Q: The target is a GYD family protein with this sequence: MLTFILLGRLTSLALEQAREFKERDRRAAKIIKDAGGNLVSLYYTYGQYDFVAIIEAPSQDVMTMILIEIGRFSTVCSETLMAMPPDQLYQIIENFPEHER

The starting design is a 79-residue minibinder: SRRESEIIAEYLRRAARGKSPEEARSLLERVLIAMARRGIKVSREEALEYAEALAELKGESPDEFRRIAEAVYEEYLAN

The predicted pose of the binder on its target:
Amino acid sequence: MLTFILLGRLTSLALEQAREFKERDRRAAKIIKDAGGNLVSLYYTYGQYDFVAIIEAPSQDVMTMILIEIGRFSTVCSETLMAMPPDQLYQIIENFPEHER
Amino acid sequence: SRRESEIIAEYLRRAARGKSPEEARSLLERVLIAMARRGIKVSREEALEYAEALAELKGESPDEFRRIAEAVYEEYLAN
Repeated sequence: MLTFILLGRLTSLALEQAREFKERDRRAAKIIKDAGGNLVSLYYTYGQYDFVAIIEAPSQDVMTMILIEIGRFSTVCSETLMAMPPDQLYQIIENFPEHER
Repeated sequence: SRRESEIIAEYLRRAARGKSPEEARSLLERVLIAMARRGIKVSREEALEYAEALAELKGESPDEFRRIAEAVYEEYLAN
């Protein structure tokens, strides 16, 4: 399982359909689950972005299909970050050679 | 729609960044087939648009990308 962070903005179309946010989020969670992923968390935010979502998916290919399925309806625009759990980074650092040559 | 196809092309470009041209061609094939299997309608023109977007990203002639898009369209997407 890989972790992805979506930094997103709602399109003007999505804002015109404000009453549909809950159903749209439920449909997005179903799309993610049906693809073999999981919507870990979703927060609506103020500032430069309108929402942040944390998604688990088994591969980048699966995440690409999730993004296509959710995004093709033009309700969100997002940037996707592939994330690394801290413990994974700690293990990588523990394997660093003490000297570089 | 044109807006929908532009969104899909952008996600394909993002997925293909850091991949070799050969891997990007394989990605195009896999994603088009996956879209067909999930019931996402893709016209011939849209499939070719995705092919050309990836060829441009990789700095290649679009010929091989277009061939892949045509083959997948004819087998999986033409209804």

Where do they meet?

A: The site runs along the target helix containing Gln60 to Arg72, through a loop at Ser74, to a strand bearing Glu79 and Thr80. The binder's first helix covers target Leu67 and Ile68, while its second covers Met65 and forms salt bridges with Asp61 and Glu69. However plausible, all the structures and binding effects here are computed, not measured.

Q: Taking the best design so far as the template, what does p.Ala34Leu do?

A: Binder Ala34, in helix 2, rests against target Met65. The mutation is predicted to be harmless but no help, so it is not kept. Leucine also reaches target Asp61, and binder Arg38 picks up target Asp34, without evident benefit.

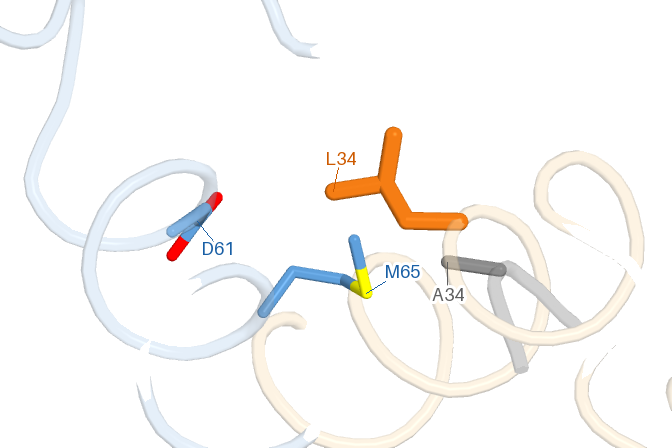
The p.Ala34Leu mutation, with the old side chain gray, the new one orange, and target Asp61 and Met65 blue. These views use one predicted model apiece and draw its polar contacts as dashes; a bond that most other predictions lack is treated as absent in the text.

Q: What about p.Leu27Phe with p.Ala34Met?

A: In helix 2, Leu27 grazes target Asp61, and Ala34 meets target Met65. The pair is predicted to improve binding and enters the template. Phe27 lies against target Thr64, while Met34 spans target Asp61, Val62 and Met65. The larger side chains probably bury more surface, though neither can be credited alone.

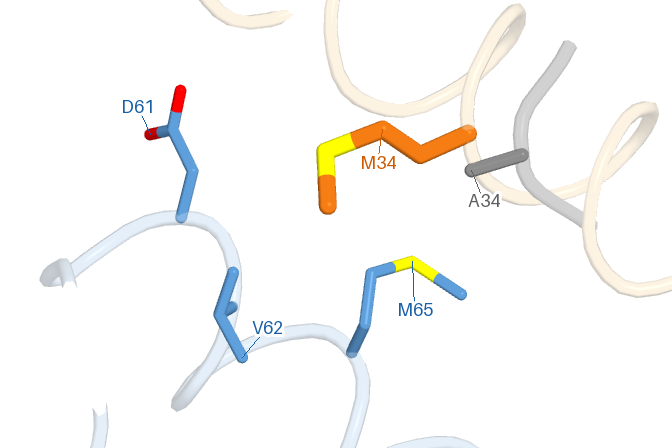
The p.Ala34Met mutation beside target Asp61, Val62 and Met65.

Q: How does p.Ile8Leu fare?

A: Ile8, in helix 1, contacts target Ile68. This variant is predicted to weaken binding greatly and is dropped. No reliable pose emerges. Since the two residues are isomers, side-chain shape may matter here.

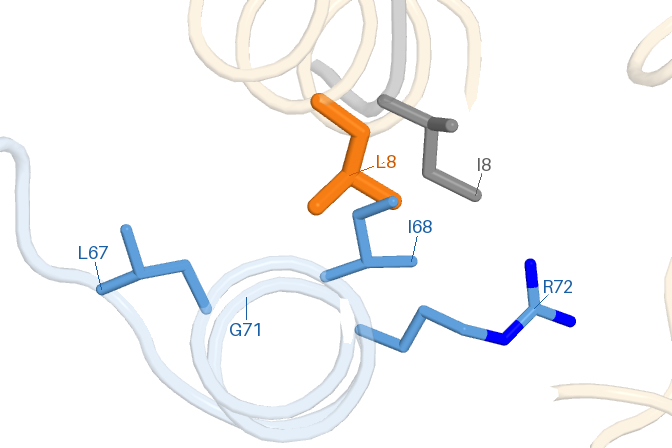
The p.Ile8Leu mutation near target Ile68 and Arg72.

Q: And p.Leu12Tyr with p.Arg14Met?

A: In helix 1, Leu12 brushes target Thr64 and Ile68, and Arg14 hydrogen-bonds to the backbone of target Ser78. Together the mutations are predicted to be very harmful, and neither is kept. There is no dependable pose, and either the added bulk or the loss of a hydrogen-bonding side chain could be responsible.

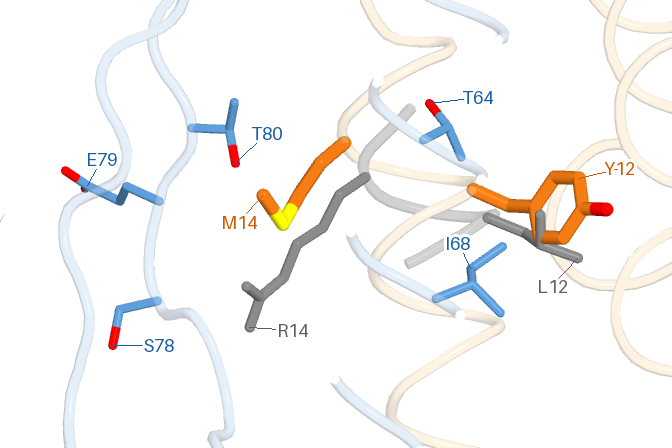
The p.Arg14Met and p.Leu12Tyr mutations with target Thr64, Ile68 and Ser78.

Q: What does p.Leu12Tyr do alone?

A: It replaces the same leucine at the edge of target Thr64 and Ile68, and is predicted to destabilize the complex severely, so the template stands. The pose is again uncertain. Tyrosine alone is enough to do the damage, perhaps by crowding the interface or the binder's own core.

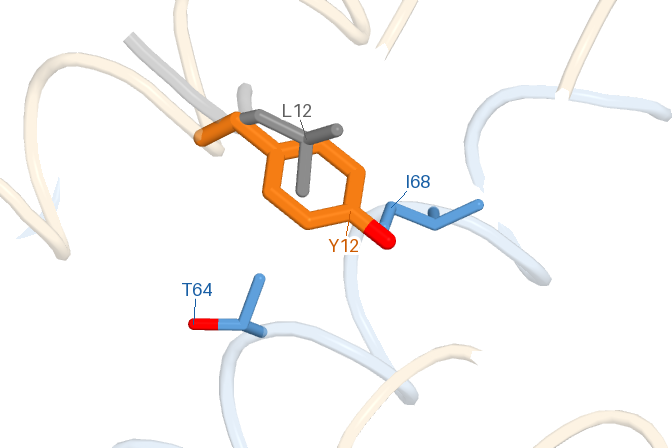
The p.Leu12Tyr mutation beside target Thr64 and Ile68.

Q: What happens with p.Tyr11Val and p.Arg14Glu?

A: Tyr11, in helix 1, covers target Leu67, Ile68 and Gly71, and both it and Arg14 hydrogen-bond to target Ser78. The variant is predicted to strengthen binding and becomes the template. Val11 retains contact with target Leu67, while Glu14 lies along target Glu79 and Thr80, hydrogen-bonding to the threonine's backbone and side chain. A carboxylate can accept both bonds, which may anchor the helix to the strand.

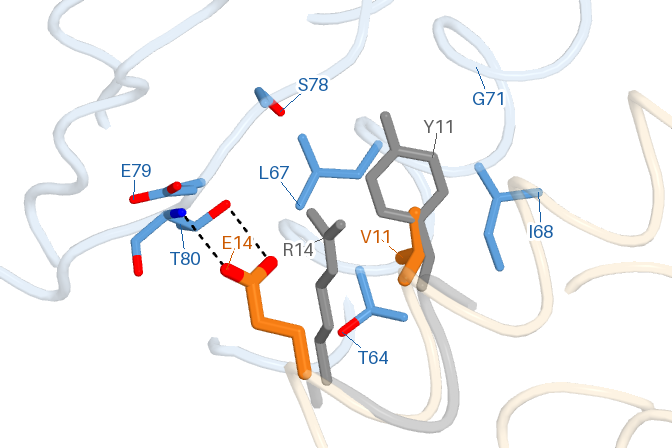
The p.Tyr11Val and p.Arg14Glu mutations with target Leu67, Ser78, Glu79 and Thr80.

Q: What about p.Ala15Phe?

A: Ala15, in helix 1, makes a backbone hydrogen bond to target Gln60. The mutation is predicted to stabilize the complex and is carried forward. The ring settles among target Gln60, Met63, Leu67 and Thr80, apparently filling a partly hydrophobic pocket between helix and strand. Binder Val11 and Val31 also gain contact with target Thr64, although Lys19 loses its hydrogen bond to target Gln60.

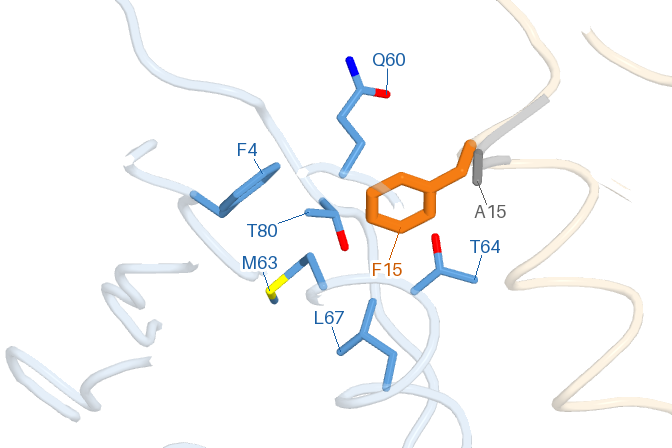
The p.Ala15Phe mutation among target Gln60, Met63, Leu67 and Thr80.

Q: And p.Glu14Lys with p.Lys19Arg?

A: Binder Glu14 bonds to target Thr80, while Lys19, in a loop, just reaches target Gln60. The pair is predicted to impair binding sharply and is discarded. Arg19 forms a salt bridge with target Asp61, but Lys14 only skims the strand. Lysine cannot accept glutamate's hydrogen bonds, a loss that probably outweighs the new bridge.

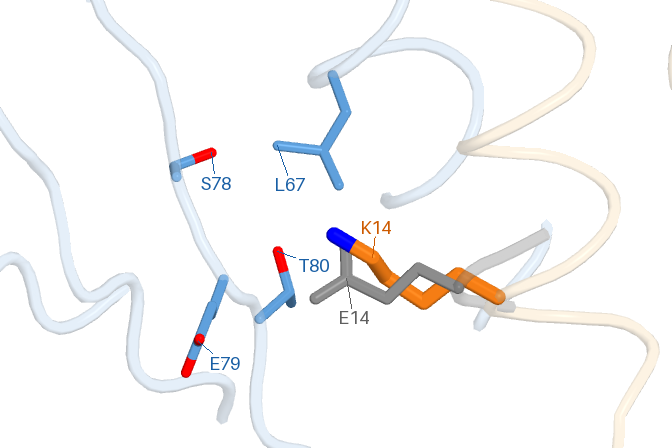
The p.Glu14Lys mutation beside target Ser78, Glu79 and Thr80.

Q: How does p.Phe15Ala with p.Leu57Val compare?

A: Binder Phe15 occupies the pocket, whereas Leu57, in helix 3, has no lasting target contact. The variant is predicted to weaken binding and is not kept. The earlier hydrogen bonds to target Gln60 return, but the ring's contacts vanish. The emptied pocket is the likelier cause, though Val57 could affect the binder's fold.

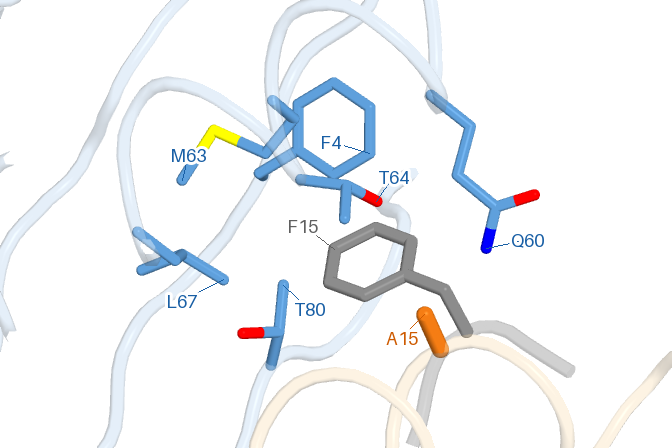
The p.Phe15Ala mutation among target Gln60, Met63, Leu67 and Thr80.

Q: What of p.Arg3Gln with p.Phe15Leu?

A: Arg3, early in helix 1, lightly touches target Gly71, Ser74 and Thr75, and Phe15 sits in the pocket. This combination is predicted to be highly harmful and is dropped. It yields no trustworthy pose. Leucine may be a poor substitute for a flat ring, but its effect is not isolated.

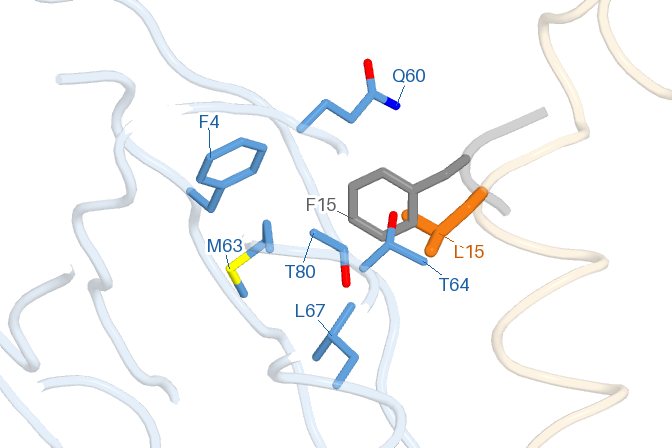
The p.Phe15Leu mutation near target Met63, Leu67 and Thr80.

Q: And p.Ile7Val with p.Phe15Trp?

A: Ile7, in helix 1, lies over target Gly71, with Phe15 in the pocket two turns along. The variant is predicted to destabilize the complex greatly, so the template stays. Val7 keeps its contact, and Trp15 adds target Phe4 and Thr64. However, binder Val11 and Val31 leave target Thr64, and Glu14 loses one hydrogen bond to target Thr80. The larger ring may wedge its neighbors away.

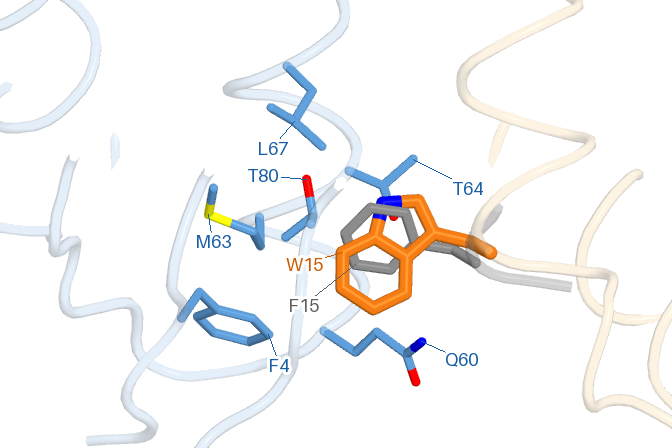
The p.Phe15Trp mutation with target Phe4, Thr64, Leu67 and Thr80.

Q: What does p.Arg30Ala do?

A: Arg30, in helix 2, forms a salt bridge with target Asp61. Replacing it is predicted to impair binding severely, so arginine stays. No convincing pose remains, suggesting that this charge pair helps position the helix.

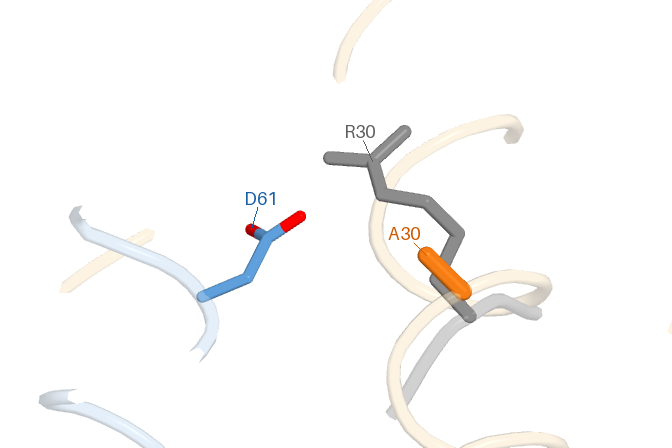
The p.Arg30Ala mutation opposite target Asp61.

Q: What if p.Val11Tyr restores the original residue?

A: Binder Val11 now contacts target Thr64, Leu67 and Ile68. The reversal is predicted to be harmless, though with no gain, and valine remains. Tyrosine gives up target Thr64 and regains the hydrogen bond to Ser78, apparently an even trade. This hints that binder Glu14 drove the earlier paired gain, although the template has since changed.

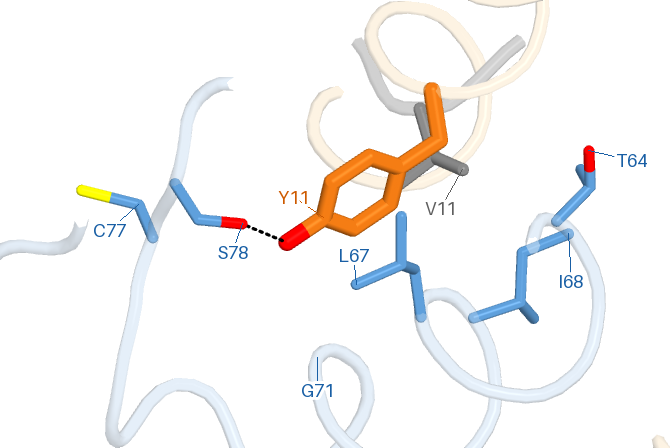
The p.Val11Tyr mutation with target Thr64, Leu67, Ile68 and Ser78.

Q: How about p.Arg3Ser?

A: Binder Arg3 makes only glancing contacts around target Ser74. The mutation is predicted to leave binding about the same and is not adopted. Serine has no persistent partner, so those contacts seem dispensable.

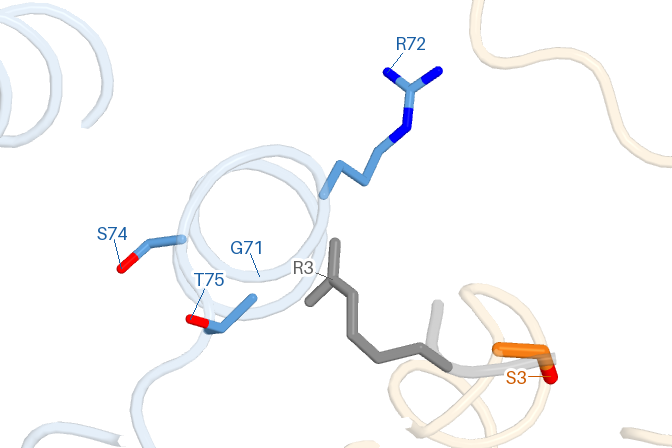
The p.Arg3Ser mutation near target Gly71, Ser74 and Thr75.

Q: And p.Glu4Ser with p.Ile7Ala?

A: Binder Glu4 leans on target Arg72, and Ile7 on target Gly71. Shortening both is predicted to be neutral, leaving the template unchanged. Ser4 scarcely reaches the arginine and Ala7 loses regular contact, so this end of helix 1 probably contributes little.

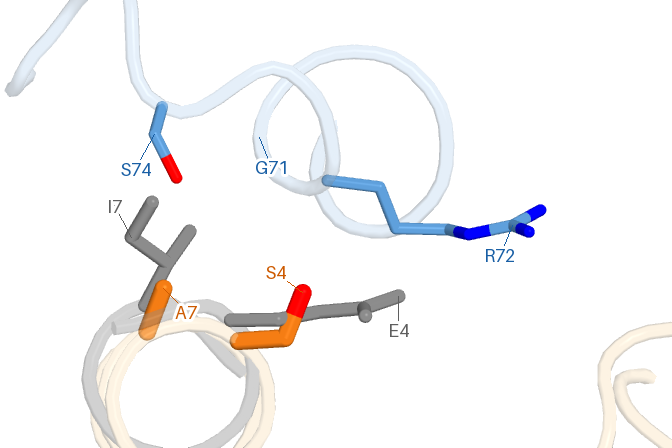
The p.Ile7Ala and p.Glu4Ser mutations beside target Gly71, Arg72 and Ser74.

Q: What happens with p.Ile8Thr and p.Glu52Arg?

A: Binder Ile8 touches target Ile68, while Glu52, in helix 3, has no regular target partner. The pair is predicted to be helpful and joins the template. Thr8 still touches target Ile68 and Arg52 gains no partner, so the contacts do not explain the result. Threonine does share isoleucine's beta branching, which may be why it is tolerated where leucine is not.

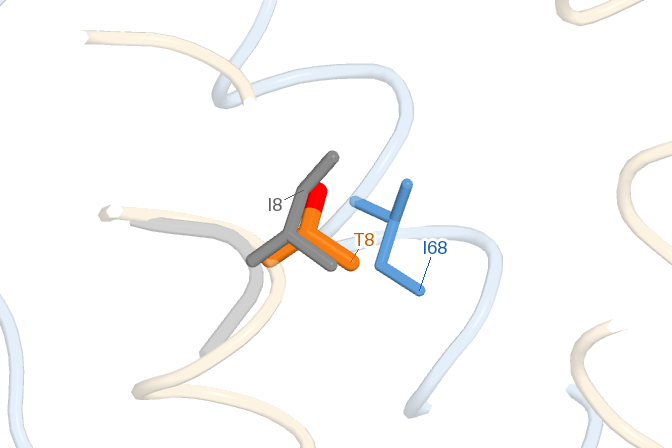
The p.Ile8Thr mutation beside target Ile68.

Q: What about p.Glu14Tyr with p.Phe15Ile?

A: Binder Glu14 bonds twice to target Thr80, and Phe15 fills the pocket, now also reaching target Phe4. The variant is predicted to weaken binding drastically and is set aside. Tyr14 keeps only the backbone bond, and Ile15 contacts only target Gln60. Both anchors seem to suffer, so the blame may be shared.

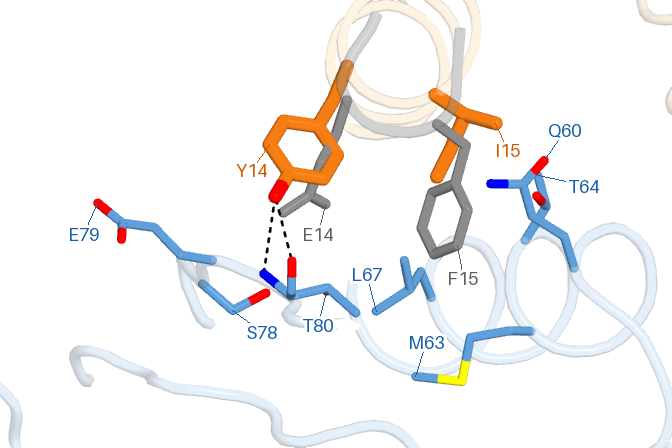
The p.Phe15Ile and p.Glu14Tyr mutations with target Gln60, Met63, Leu67 and Thr80.

Q: How does p.Val11Gln fare?

A: Binder Val11 nestles against target Thr64, Leu67 and Ile68. Glutamine is predicted to be very harmful and is not kept. No reliable pose is found, possibly because burying a polar amide against this largely nonpolar patch is costly.

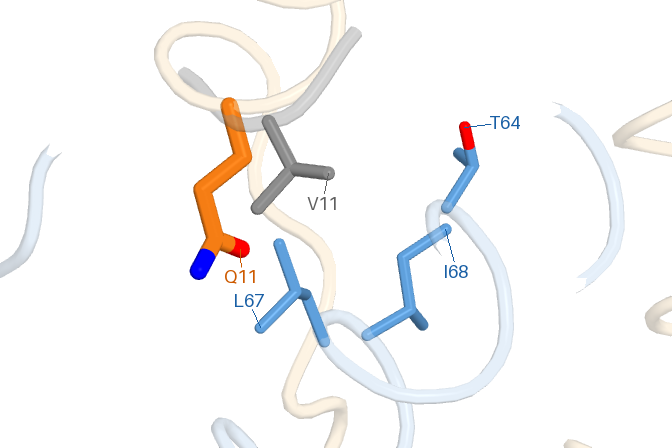
The p.Val11Gln variant laid onto the earlier design's pose, with target Thr64, Leu67 and Ile68.

Q: And p.Val11Ile with p.Phe27Val?

A: Binder Val11 covers that same patch and shares target Thr64 with Phe27. The pair is predicted to impair binding greatly and is dropped. Ile11 keeps target Leu67 and Ile68 but loses Thr64, and Val27 makes no lasting contact. Poorer packing around the threonine may be the cause, even though binder Phe15 now reaches it. The two mutations' effects cannot be separated.

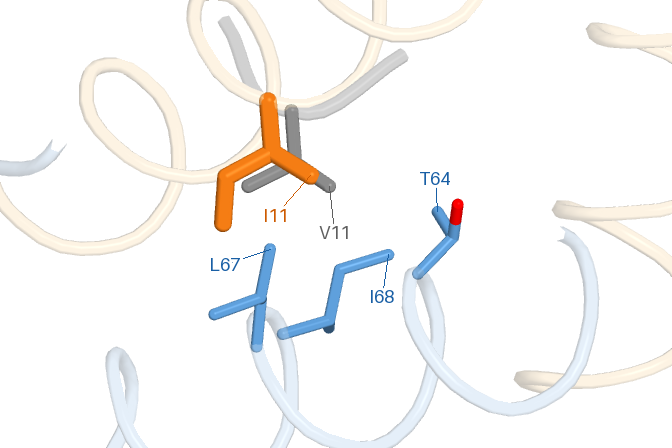
The p.Val11Ile mutation beside target Thr64, Leu67 and Ile68.

Q: Which design comes out best overall?

A: It carries p.Ile8Thr, p.Tyr11Val, p.Arg14Glu, p.Ala15Phe, p.Leu27Phe, p.Ala34Met and p.Glu52Arg, a set that is predicted to improve binding greatly over the start. Its sequence is: SRRESEITAEVLREFARGKSPEEARSFLERVLIMMARRGIKVSREEALEYARALAELKGESPDEFRRIAEAVYEEYLAN

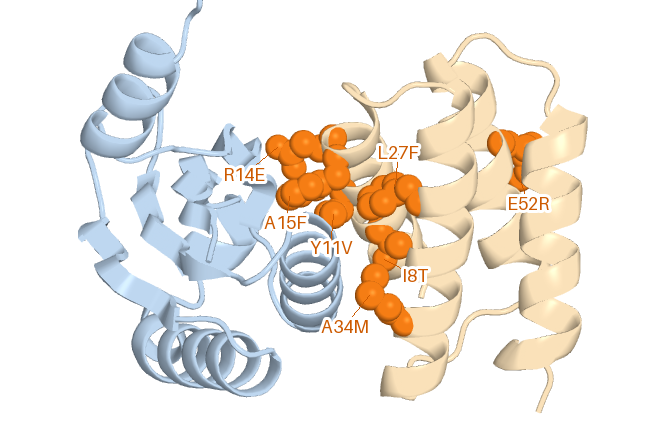
The whole final complex, with the target pale blue, the binder pale orange, and side chains that differ from the start as orange spheres.

Q: What does this target want from a binder?

A: On helix 1, the predictions favor phenylalanine at position 15, in the pocket lined by target Phe4, Gln60, Met63, Leu67 and Thr80, and glutamate at 14 to hydrogen-bond with that threonine. They also favor valine or tyrosine at 11, over target Leu67 and Ile68, and beta-branched threonine or isoleucine at 8. On helix 2, they favor Arg30 opposite target Asp61, with Phe27 and Met34 together covering target Thor64 and Met65. Binder positions 3, 4 and 7 tolerate small residues.

The predictions argue against leucine at binder position 8, glutamine at 11, tyrosine at 12 and alanine at 30. Less certainly, because these mutations come in pairs, they also disfavor lysine or tyrosine at 14, valine at 27, and an aliphatic side chain or a larger ring at 15.